User: The target is a colicin D domain-containing protein from Mycobacteriales, possibly just one domain of it.

Target sequence: MIDEVPLQTDLRQIEEKYSQHAEDFGVTDPRGRAGFGNFDRALKQFVDDPATMHIQGTFRGQPAILNYNPDSGLCVIQKPDGTFISGWKLSPEQTHNVLTRGSL

Starting nanobody, numbered sequentially along the chain: QVQLQESGGGLVQAGGSLRLSCTTSGLTLSGVLVSWFRQAPGEEREFVGAIFRNAPRTDYADSVKGRFTISRDNAKNTFYLQMNSLKTEDTAVYYCAAREFGRYVTFDEYTYWGQGTQVTVSS

The predicted pose of the binder on its target:
């Protein structure tokens, strides 16, 4: 049984992941304050989506929550304390591993 | 009260086909993952494949890719496992299992299981 774990973001991690992953979540703004805010909001809306599956598993061998949405194929990864790690659209192999092993 | 019932098992020759059904009742959430598992005597339960009730994604074990197809008929609350090009190693009891997901669920735990249906593939 797992209690709700809100996604907690900080600006440094948002900035670090923006160029690589923001577009996956529908954020196409130029890199900057507005874009970072939109990316933060999109990630939190993604995790709050009722269709998003919240899987207690592992990321690179460490405990993590894998927030996977089967409609989009996207996954947002957070630490057990809620801290945002990263997010992207999963490959078929990554999807298999999440569903069968709870790992990325 | 959620219930799952498998049907359609039986004896079939290698190379043949068989279609299993999993009829469900009492599933109230829109977010549902239905999976098929199989278990031969003395072996561990093996994942076969999965389908989401309301999303276009399926997933399969490597050993059945290209031979097995999972589908659904939501009007009948039924999920199907179409098994083609059957091999003797496909012989097992086949189970359907379901998990409802919301915002936060324990991984690896399927809450609801059927009783199983025997599939026997003879050479």
């Amino acid at each position: 049984m797992i209690d709700e774990v809100p996604l907690q973001t900080d600006l440094r991690q948002i900035e670090e992941k923006y160029s690589q992953h923001a577009e996956d979540f529908g954020v196409t703004d130029p890199r900057g304050r507005a874009g970072f805010g939109n990316f933060d909001r999109a990630l939190k809306q993604f995790v709050d989506d009722p269709a998003t599956m919240h899987i207690q598993g592992t990321f690179r061998g460490q405990p993590a929550i894998l927030n996977y949405n089967p409609d989009s194929g996207l996954c947002v990864i957070q630490k057990p304390d809620g801290t945002f790690i990263s997010g992207w659209k999963l490959s078929p192999e990554q999807t298999h591993n999440v569903l069968t092993r709870g790992s990325l | 009260q959620v219930q799952l019932q498998e049907s359609g098992g039986g004896l079939v020759q290698a190379g043949g086909s068989l279609r299993l059904s999993c009829t469900t009742s009492g599933l109230t959430l829109s977010g549902v993952l239905v999976s098929w598992f199989r278990q031969a005597p003395g072996e561990e339960r093996e994942f076969v494949g999965a389908i989401f009730r309301n999303a276009p994604r399926t997933d399969y074990a490597d050993s059945v890719k290209g031979r097995f197809t999972i589908s659904r008929d939501n009007a009948k609350n039924t999920f199907y496992l179409q098994m083609n090009s059957l091999k003797t190693e496909d012989t097992a009891v086949y189970y359907c299992a379901a998990r409802e997901f919301g915002r936060y669920v324990t991984f690896d735990e399927y809450t609801y299981w059927g009783q199983g249906t025997q599939v026997t593939v003879s050479s």

Expert: Every structure and every effect on binding described here is a computed prediction rather than a measurement.

User: Is binding better after Ala55→Arg/Gly102→Met in the nanobody, or not?

Expert: Not. It's predicted to be far worse. Ala55 in CDR2 rests against the target's Pro70, and Gly102 in CDR3 grazes the target's Met53. The mutant has no reliable docked arrangement. Both swaps put long side chains where there was little or none, so crowding is plausible, but either could be responsible.

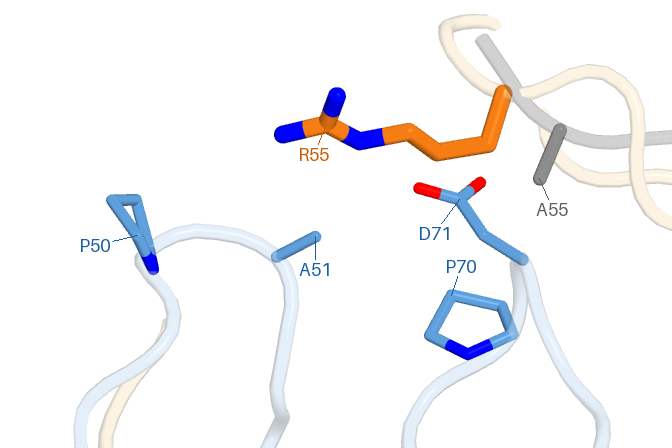
Ala55→Arg near the target's Pro50, Ala51, Pro70 and Asp71, with the old side chain gray, the new one orange and target residues blue. Each close-up shows one of several predicted models, with close polar atoms joined by dashes; the description keeps to bonds found in a majority of the models.

User: So if I introduce Ala55→Glu alone, does binding go down?

Expert: Yes, it's predicted to drop. Alanine's methyl group suits the nonpolar ring of the target's Pro70, whereas the glutamate mutant cannot be placed with confidence. A larger, charged group may fit poorly here, especially with the target's acidic Asp71 nearby.

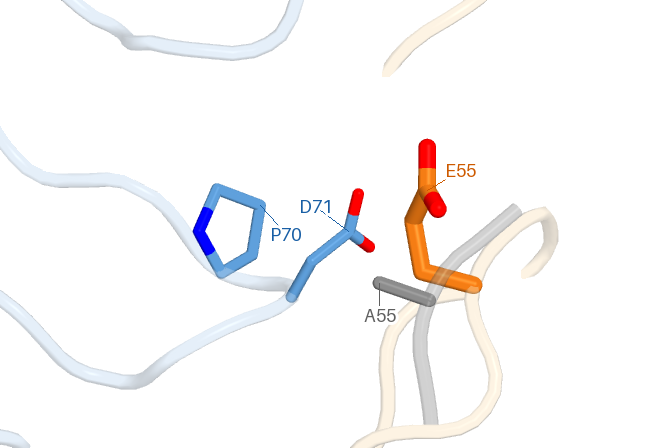
Ala55→Glu beside the target's Pro70 and Asp71.

User: Is Arg57→Lys/Tyr104→Phe predicted to improve on the parent sequence?

Expert: No, it's a predicted step backward. Arg57 in CDR2 lies against the target's Pro70 and Gly73 and hydrogen-bonds to the Ser72 backbone, despite the like charge of Lys89 nearby. Tyr104 in CDR3 covers the target's Ile2, Asp3, Glu4 and His54. The swaps look conservative, removing a guanidinium and a hydroxyl, yet the binding mode becomes uncertain. Their effects can't be separated.

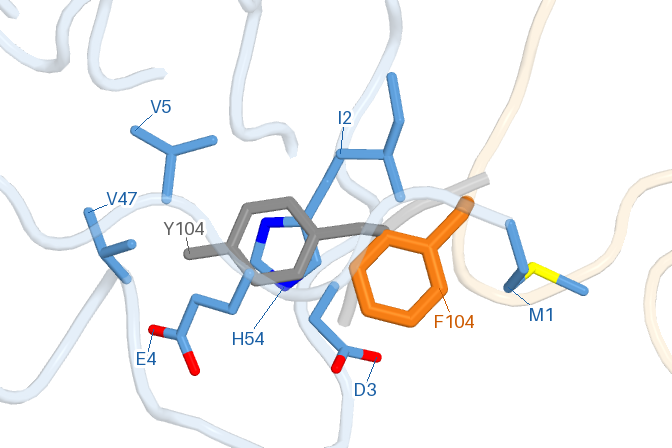
Tyr104→Phe among target residues including Ile2, Asp3, Glu4 and His54.

User: Is binding better after Phe101→Ile?

Expert: No, it's computed to be much worse. Phe101 in CDR3 presses on the target's Met53, and with isoleucine no dependable complex emerges. Being hydrophobic is apparently not enough: a flat aromatic ring probably covers methionine in a way that a shorter, branched chain can't.

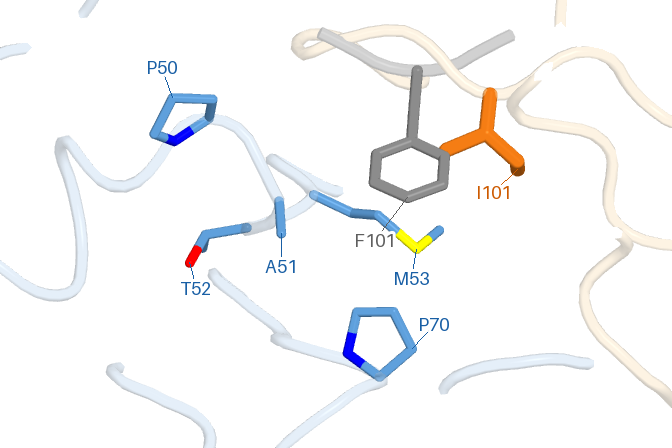
Phe101→Ile near the target's Ala51, Thr52, Met53 and Pro70.

User: If I introduce Thr111→Asp, does binding go down?

Expert: No, it's predicted to go up, so this mutant becomes the parent sequence. Neither residue at this CDR3 position makes steady contact with the target. Elsewhere, the nanobody's Leu33, Phe52 and Arg53 pick up the target's Met53, Thr95 and Asp71, respectively. Phe52 leaves the target's Tyr68, and Arg57 stops packing on Pro70 and moves away from Lys89. The effect may come through loop shape, but the contacts don't establish a cause.

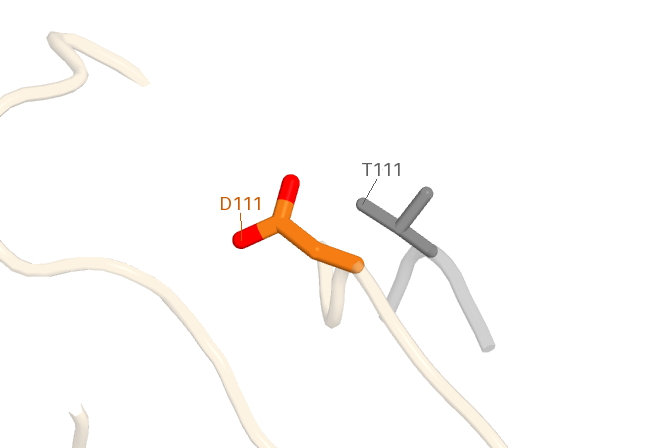
Thr111→Asp, with no target residue close enough to be drawn.

User: Is Gly31→Asn/Tyr104→Ile an improvement on that parent sequence?

Expert: Yes, a large predicted improvement, and both swaps are carried forward. Gly31 in CDR1 had no steady contact, while Asn31 hydrogen-bonds to the backbone of the target's Pro50 and sits against Ala51. Ile104 keeps the tyrosine's current packing on the target's Glu4, Val5, His54 and Ile65, gives up Ile2 and a backbone hydrogen bond to Gln56, and packs against Asp3 and Gln56.

In CDR2, Phe52 trades the target's Thr95 for Tyr68, Ala55 settles against Pro70 and Asp71, and Arg53 loses its salt bridge to Asp71. A new polar anchor and a compact hydrophobic fit could both help, and neither can take sole credit.

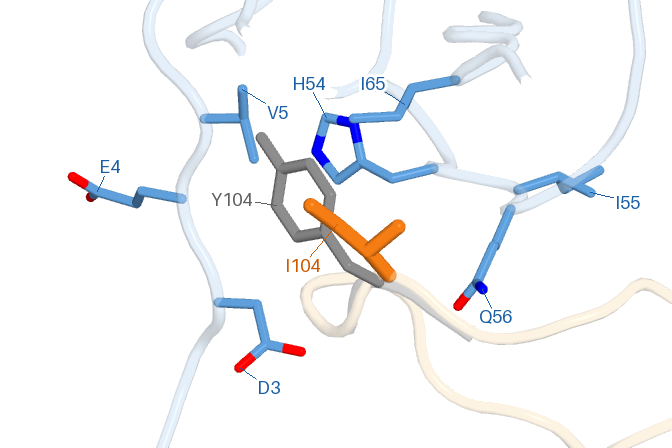
Tyr104→Ile among target residues including Asp3, Val5, His54, Gln56 and Ile65.

User: Is binding better after Asp59→Gln, or not?

Expert: Not. The prediction is far worse. Asp59 in CDR2 packs against the target's His96 and hydrogen-bonds to it, whereas glutamine only brushes Pro92, Thr95 and His96. The nanobody's Asn31 also loses its bond to the target's Pro50, and a new salt bridge from Arg103 to the target's Glu4 doesn't compensate. The short carboxylate seems a better partner for histidine than a longer, neutral amide.

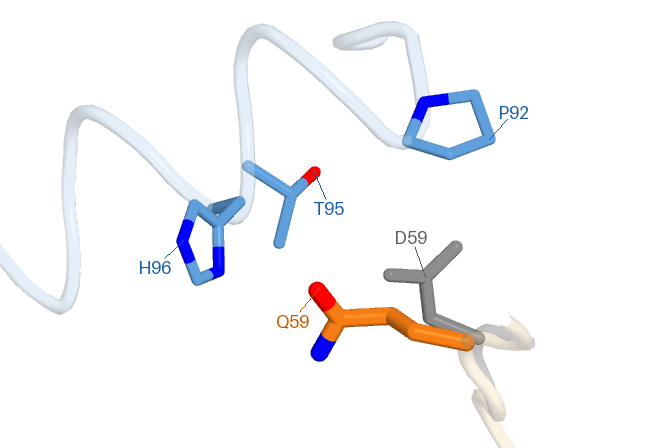
Asp59→Gln near the target's Pro92, Thr95 and His96, with the old binder laid onto the new pose.

User: If I introduce Pro56→Ser/Gly102→Glu, does binding go down?

Expert: Yes, it's expected to drop sharply. Pro56 in CDR2 only skims the target's Pro70 and Asp71, and the nanobody's Gly102 skims Asp3 and His54, yet the mutant has no convincing placement. Those light contacts explain little. Proline and glycine may matter for loop shape, and glutamate would add negative charge near the target's acidic N-terminal stretch.

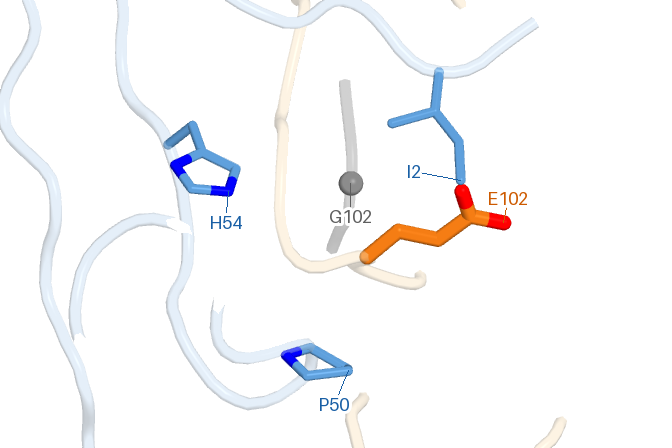
Gly102→Glu laid onto the earlier design's pose, near the target's Ile2, Pro50 and His54.

User: Does Phe52→Leu improve on the parent sequence?

Expert: No, it's a big step backward in the prediction. Phe52 spans the target's Tyr68, Pro70 and Leu99. Leucine keeps Pro70 and Leu99 but loses Tyr68, while the nanobody's Asn31 and Arg57 lose backbone hydrogen bonds to the target's Pro50 and Pro70. This hydrophobic patch probably needs the breadth of an aromatic ring.

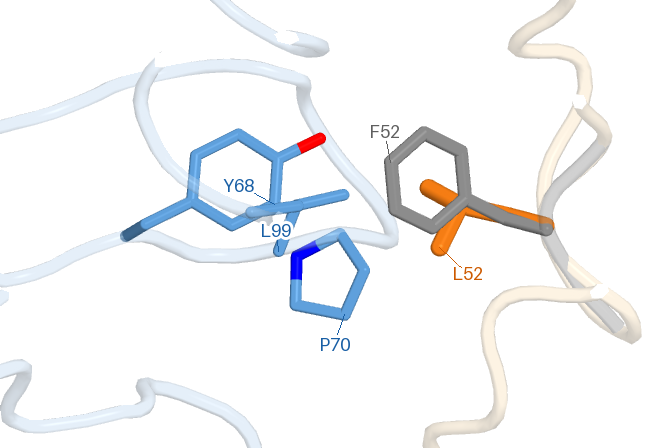
Phe52→Leu by the target's Tyr68, Pro70 and Leu99, with the old binder laid onto the new pose.

User: Is binding better after Phe52→Leu/Val105→Asn?

Expert: No, it's modelled as far worse than the parent sequence. Leucine again misses the target's Tyr68. In CDR3, Asn105 keeps valine's backbone pairing with the target's Gln56 and adds pairing with His54, but the nanobody shifts, and Ala55 comes off the target's Pro70 and Asp71. Phe52→Leu is already very costly alone, so this shows only that asparagine doesn't rescue it.

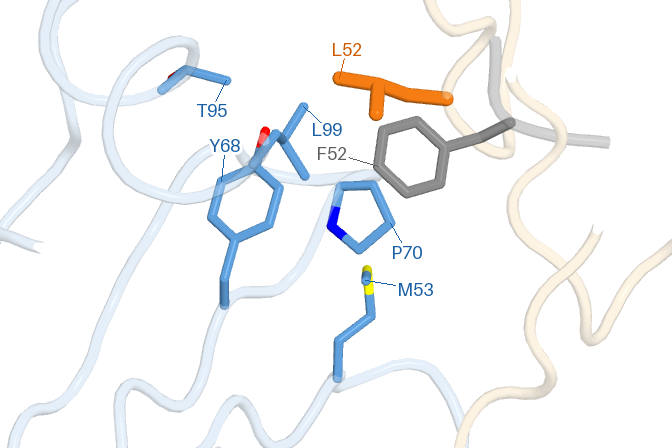
Phe52→Leu among the target's Met53, Tyr68, Pro70, Thr95 and Leu99.

User: So if I introduce Asn31→Gly/Arg103→His, does binding go down?

Expert: Yes, predicted binding falls steeply. Returning to glycine removes the side chain that holds the target's Pro50 backbone and touches Ala51. Arg103 in CDR3 has only glancing contact with the target's Met1, Asp3 and His54, though its charge may suit that acidic neighborhood. The mutant's placement is unreliable. That fits a useful role for Asn31 without isolating it.

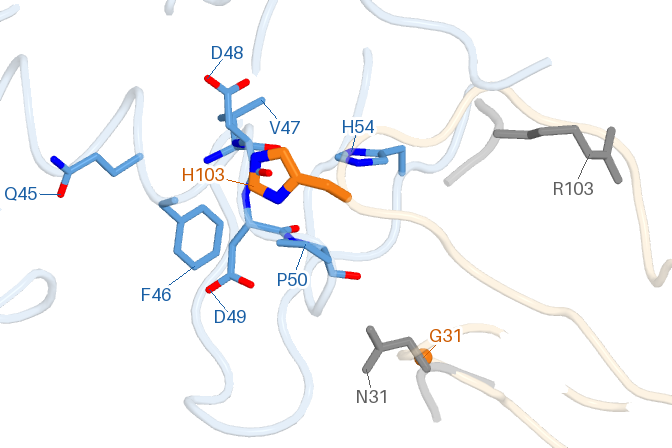
Arg103→His and Asn31→Gly laid onto the earlier design's pose, with target residues including Asp48, Asp49, Pro50 and His54.

User: Is Arg57→Ser an improvement on the parent sequence?

Expert: No, it's a major predicted setback. In this parent sequence, Arg57 hydrogen-bonds to the backbone of the target's Pro70 and Ser72 and packs on Pro70 and Gly73. Serine makes no lasting contact. The nanobody shifts, with Leu33 leaving the target's Met53 and Phe52 leaving Tyr68, although Arg103 gains a salt bridge to Glu4. Removing the positive charge near the target's Lys89 isn't enough, perhaps because serine is too small and polar to support this edge.

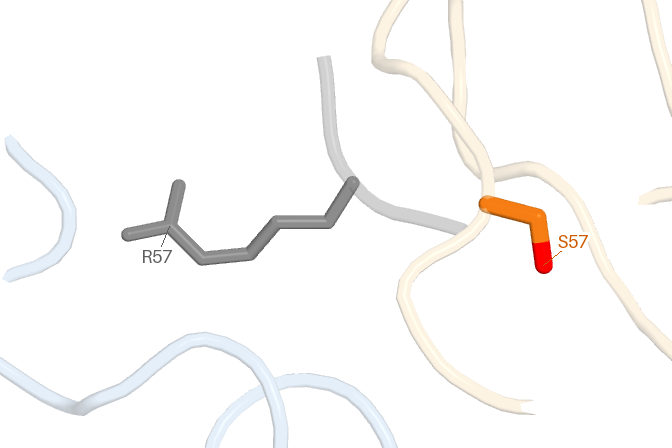
Arg57→Ser, with the old binder laid onto the new pose and no target residue close enough to be drawn.

User: Is binding better after Leu33→Val, or not?

Expert: Not. It's computed to be much worse. Leu33 in CDR1 leans on the target's Met53, and with valine no trustworthy complex forms. Valine is a carbon shorter and branches closer to the backbone, so it probably can't reach the methionine as well.

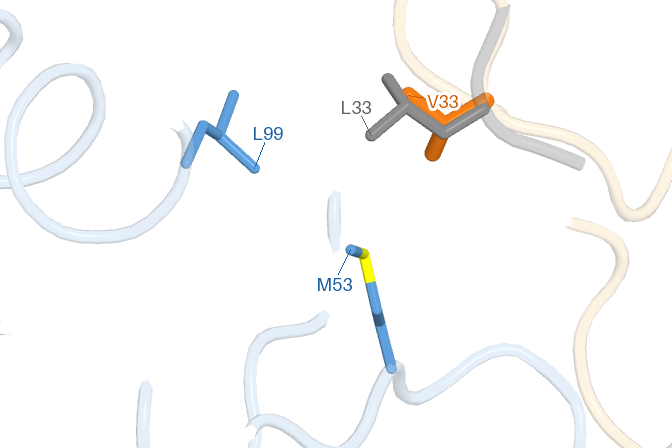
Leu33→Val laid onto the earlier design's pose, near the target's Met53 and Leu99.

User: If I introduce Arg99→Asn/Phe107→Glu, does binding go down?

Expert: Yes, it's predicted to drop a long way. Both positions are in CDR3. Arg99 lies along the target's Met53 and hydrogen-bonds to the His54 backbone, while Phe107 covers the target's Thr100, Arg101 and Gly102. The mutant finds no settled position. Asparagine lacks arginine's reach and glutamate lacks the ring's packing surface, so either loss could matter.

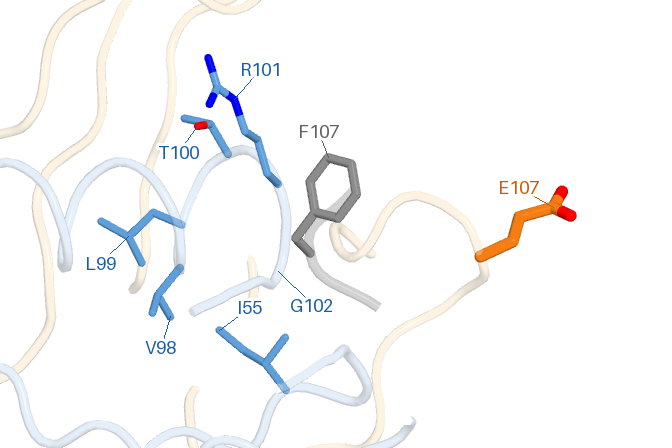
Phe107→Glu laid onto the earlier design's pose, near target residues including Ile55, Thr100, Arg101 and Gly102.

User: Does Val105→Thr/Thr106→Arg improve on the parent sequence?

Expert: No, it's a large predicted step backward. Val105 pairs backbone to backbone with the target's Gln56, and its CDR3 neighbor Thr106 just grazes the target's Ile55 and Gln56. The mutant can't be docked with confidence. Threonine could in principle make the same backbone bond, so the contacts don't explain the loss.

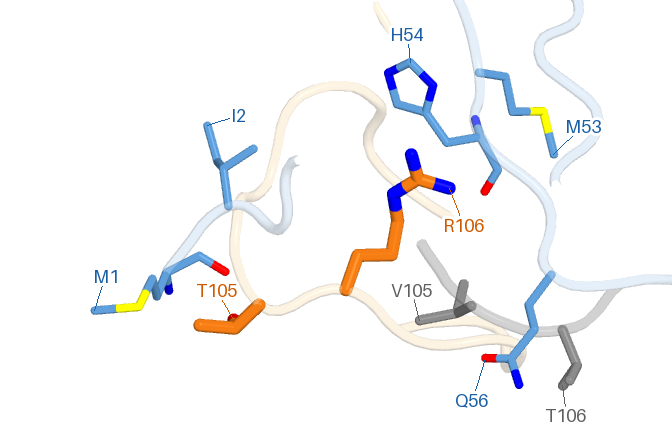
Val105→Thr and Thr106→Arg laid onto the earlier design's pose, with target residues including Met53, His54 and Gln56.

User: Is binding better after Arg57→Val/Thr106→Arg, or not?

Expert: Better, yes, according to the prediction, and both swaps enter the parent sequence. Val57 gives up arginine's hydrogen bonds and its contact with the target's Gly73, but stays against Pro70 and carries no charge to oppose Lys89. Arg106, like threonine, only grazes the target's Ile55 and Gln56. Elsewhere, Ile104 gains a backbone hydrogen bond to the target's Asp3, and framework Phe47 leaves His96.

The contrast with serine suggests that packing on Pro70 is what matters at position 57, though neither swap is isolated here. Arg106 is tolerated in this setting, which casts suspicion on Val105→Thr in the previous mutant.

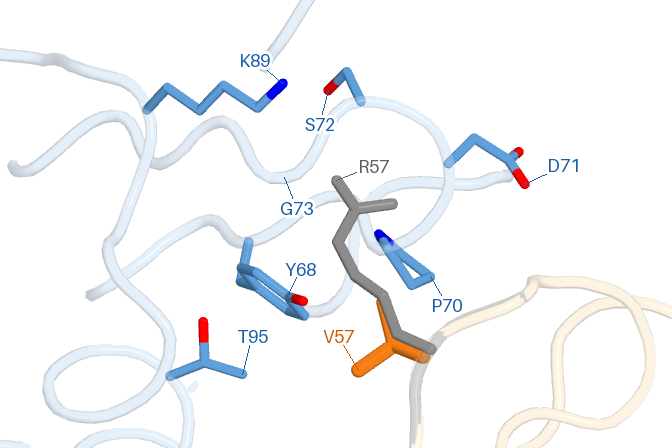
Arg57→Val near target residues including Pro70, Ser72, Gly73 and Lys89.

User: If I introduce Arg99→Ile/Phe107→Glu, does binding go down?

Expert: Yes, it's expected to fall heavily, with no credible binding mode. Isoleucine is hydrophobic but can't replace Arg99's side-chain hydrogen bonding near the target's His54, and glutamate again removes the ring from the target's Thr100, Arg101 and Gly102. Both mutants with Phe107→Glu also lose Arg99, so the blame can't be divided.

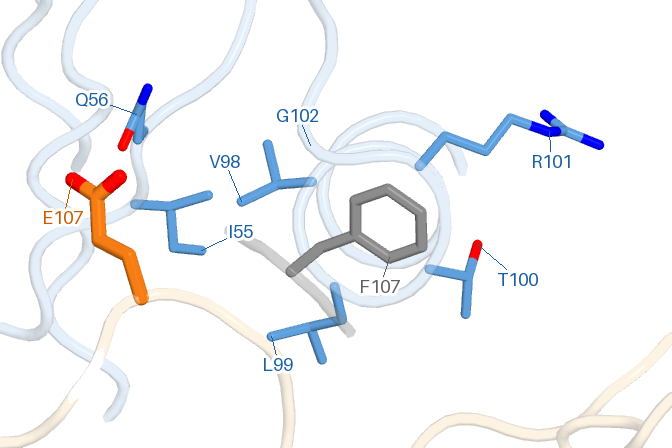
Phe107→Glu laid onto the earlier design's pose, near target residues including Leu99, Thr100, Arg101 and Gly102.

User: Which design comes out best, and what does this target want from a binder?

Expert: The best carries Gly31→Asn/Arg57→Val/Tyr104→Ile/Thr106→Arg/Thr111→Asp. It has a confidently modelled interface and is predicted to bind far better than the starting nanobody.

Final sequence: QVQLQESGGGLVQAGGSLRLSCTTSGLTLSNVLVSWFRQAPGEEREFVGAIFRNAPVTDYADSVKGRFTISRDNAKNTFYLQMNSLKTEDTAVYYCAAREFGRIVRFDEYDYWGQGTQVTVSS

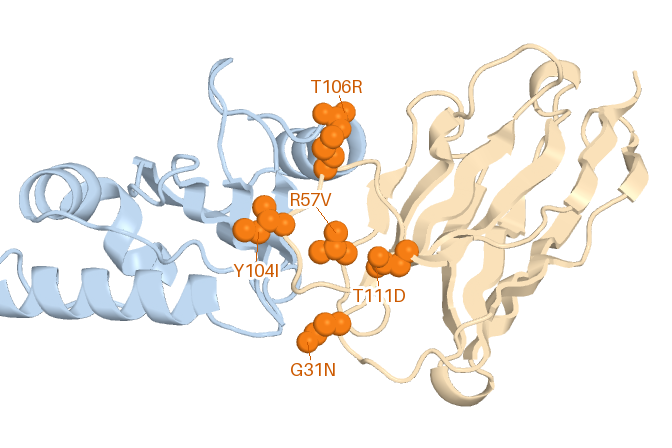
The whole final complex, with the target pale blue, the binder pale orange and side chains that differ from the start as orange spheres.

The predictions favor broad hydrophobic cover of the target's Met53, Tyr68, Pro70 and Leu99, using aromatic rings at nanobody positions 52 and 101 and leucine's reach at 33. Beside the target's Pro70, they favor a small alanine at 55 and a side chain at 57 that keeps the packing, such as valine. Asp59 supplies a short acidic partner for the target's His96.

With less certainty, because these were changed in pairs, they favor Asn31 against the target's Pro50 backbone, Arg99 reaching the His54 backbone, and Phe107 over the target's Thr100 to Gly102. The same caution applies to compact Ile104 against the target's Val5 and Ile65, and to Gly102 and Val105 pairing with the backbone of the target's Asp3 and Gln56. Asp111 helps without any steady contact.

The predictions argue against shrinking the hydrophobic side chains at 33, 52 or 101, putting long charged residues at 55, and using serine at 57 or glutamine at 59. Mutants that replace the nanobody's Gly102, or its Arg99 and Phe107 together, also fare poorly.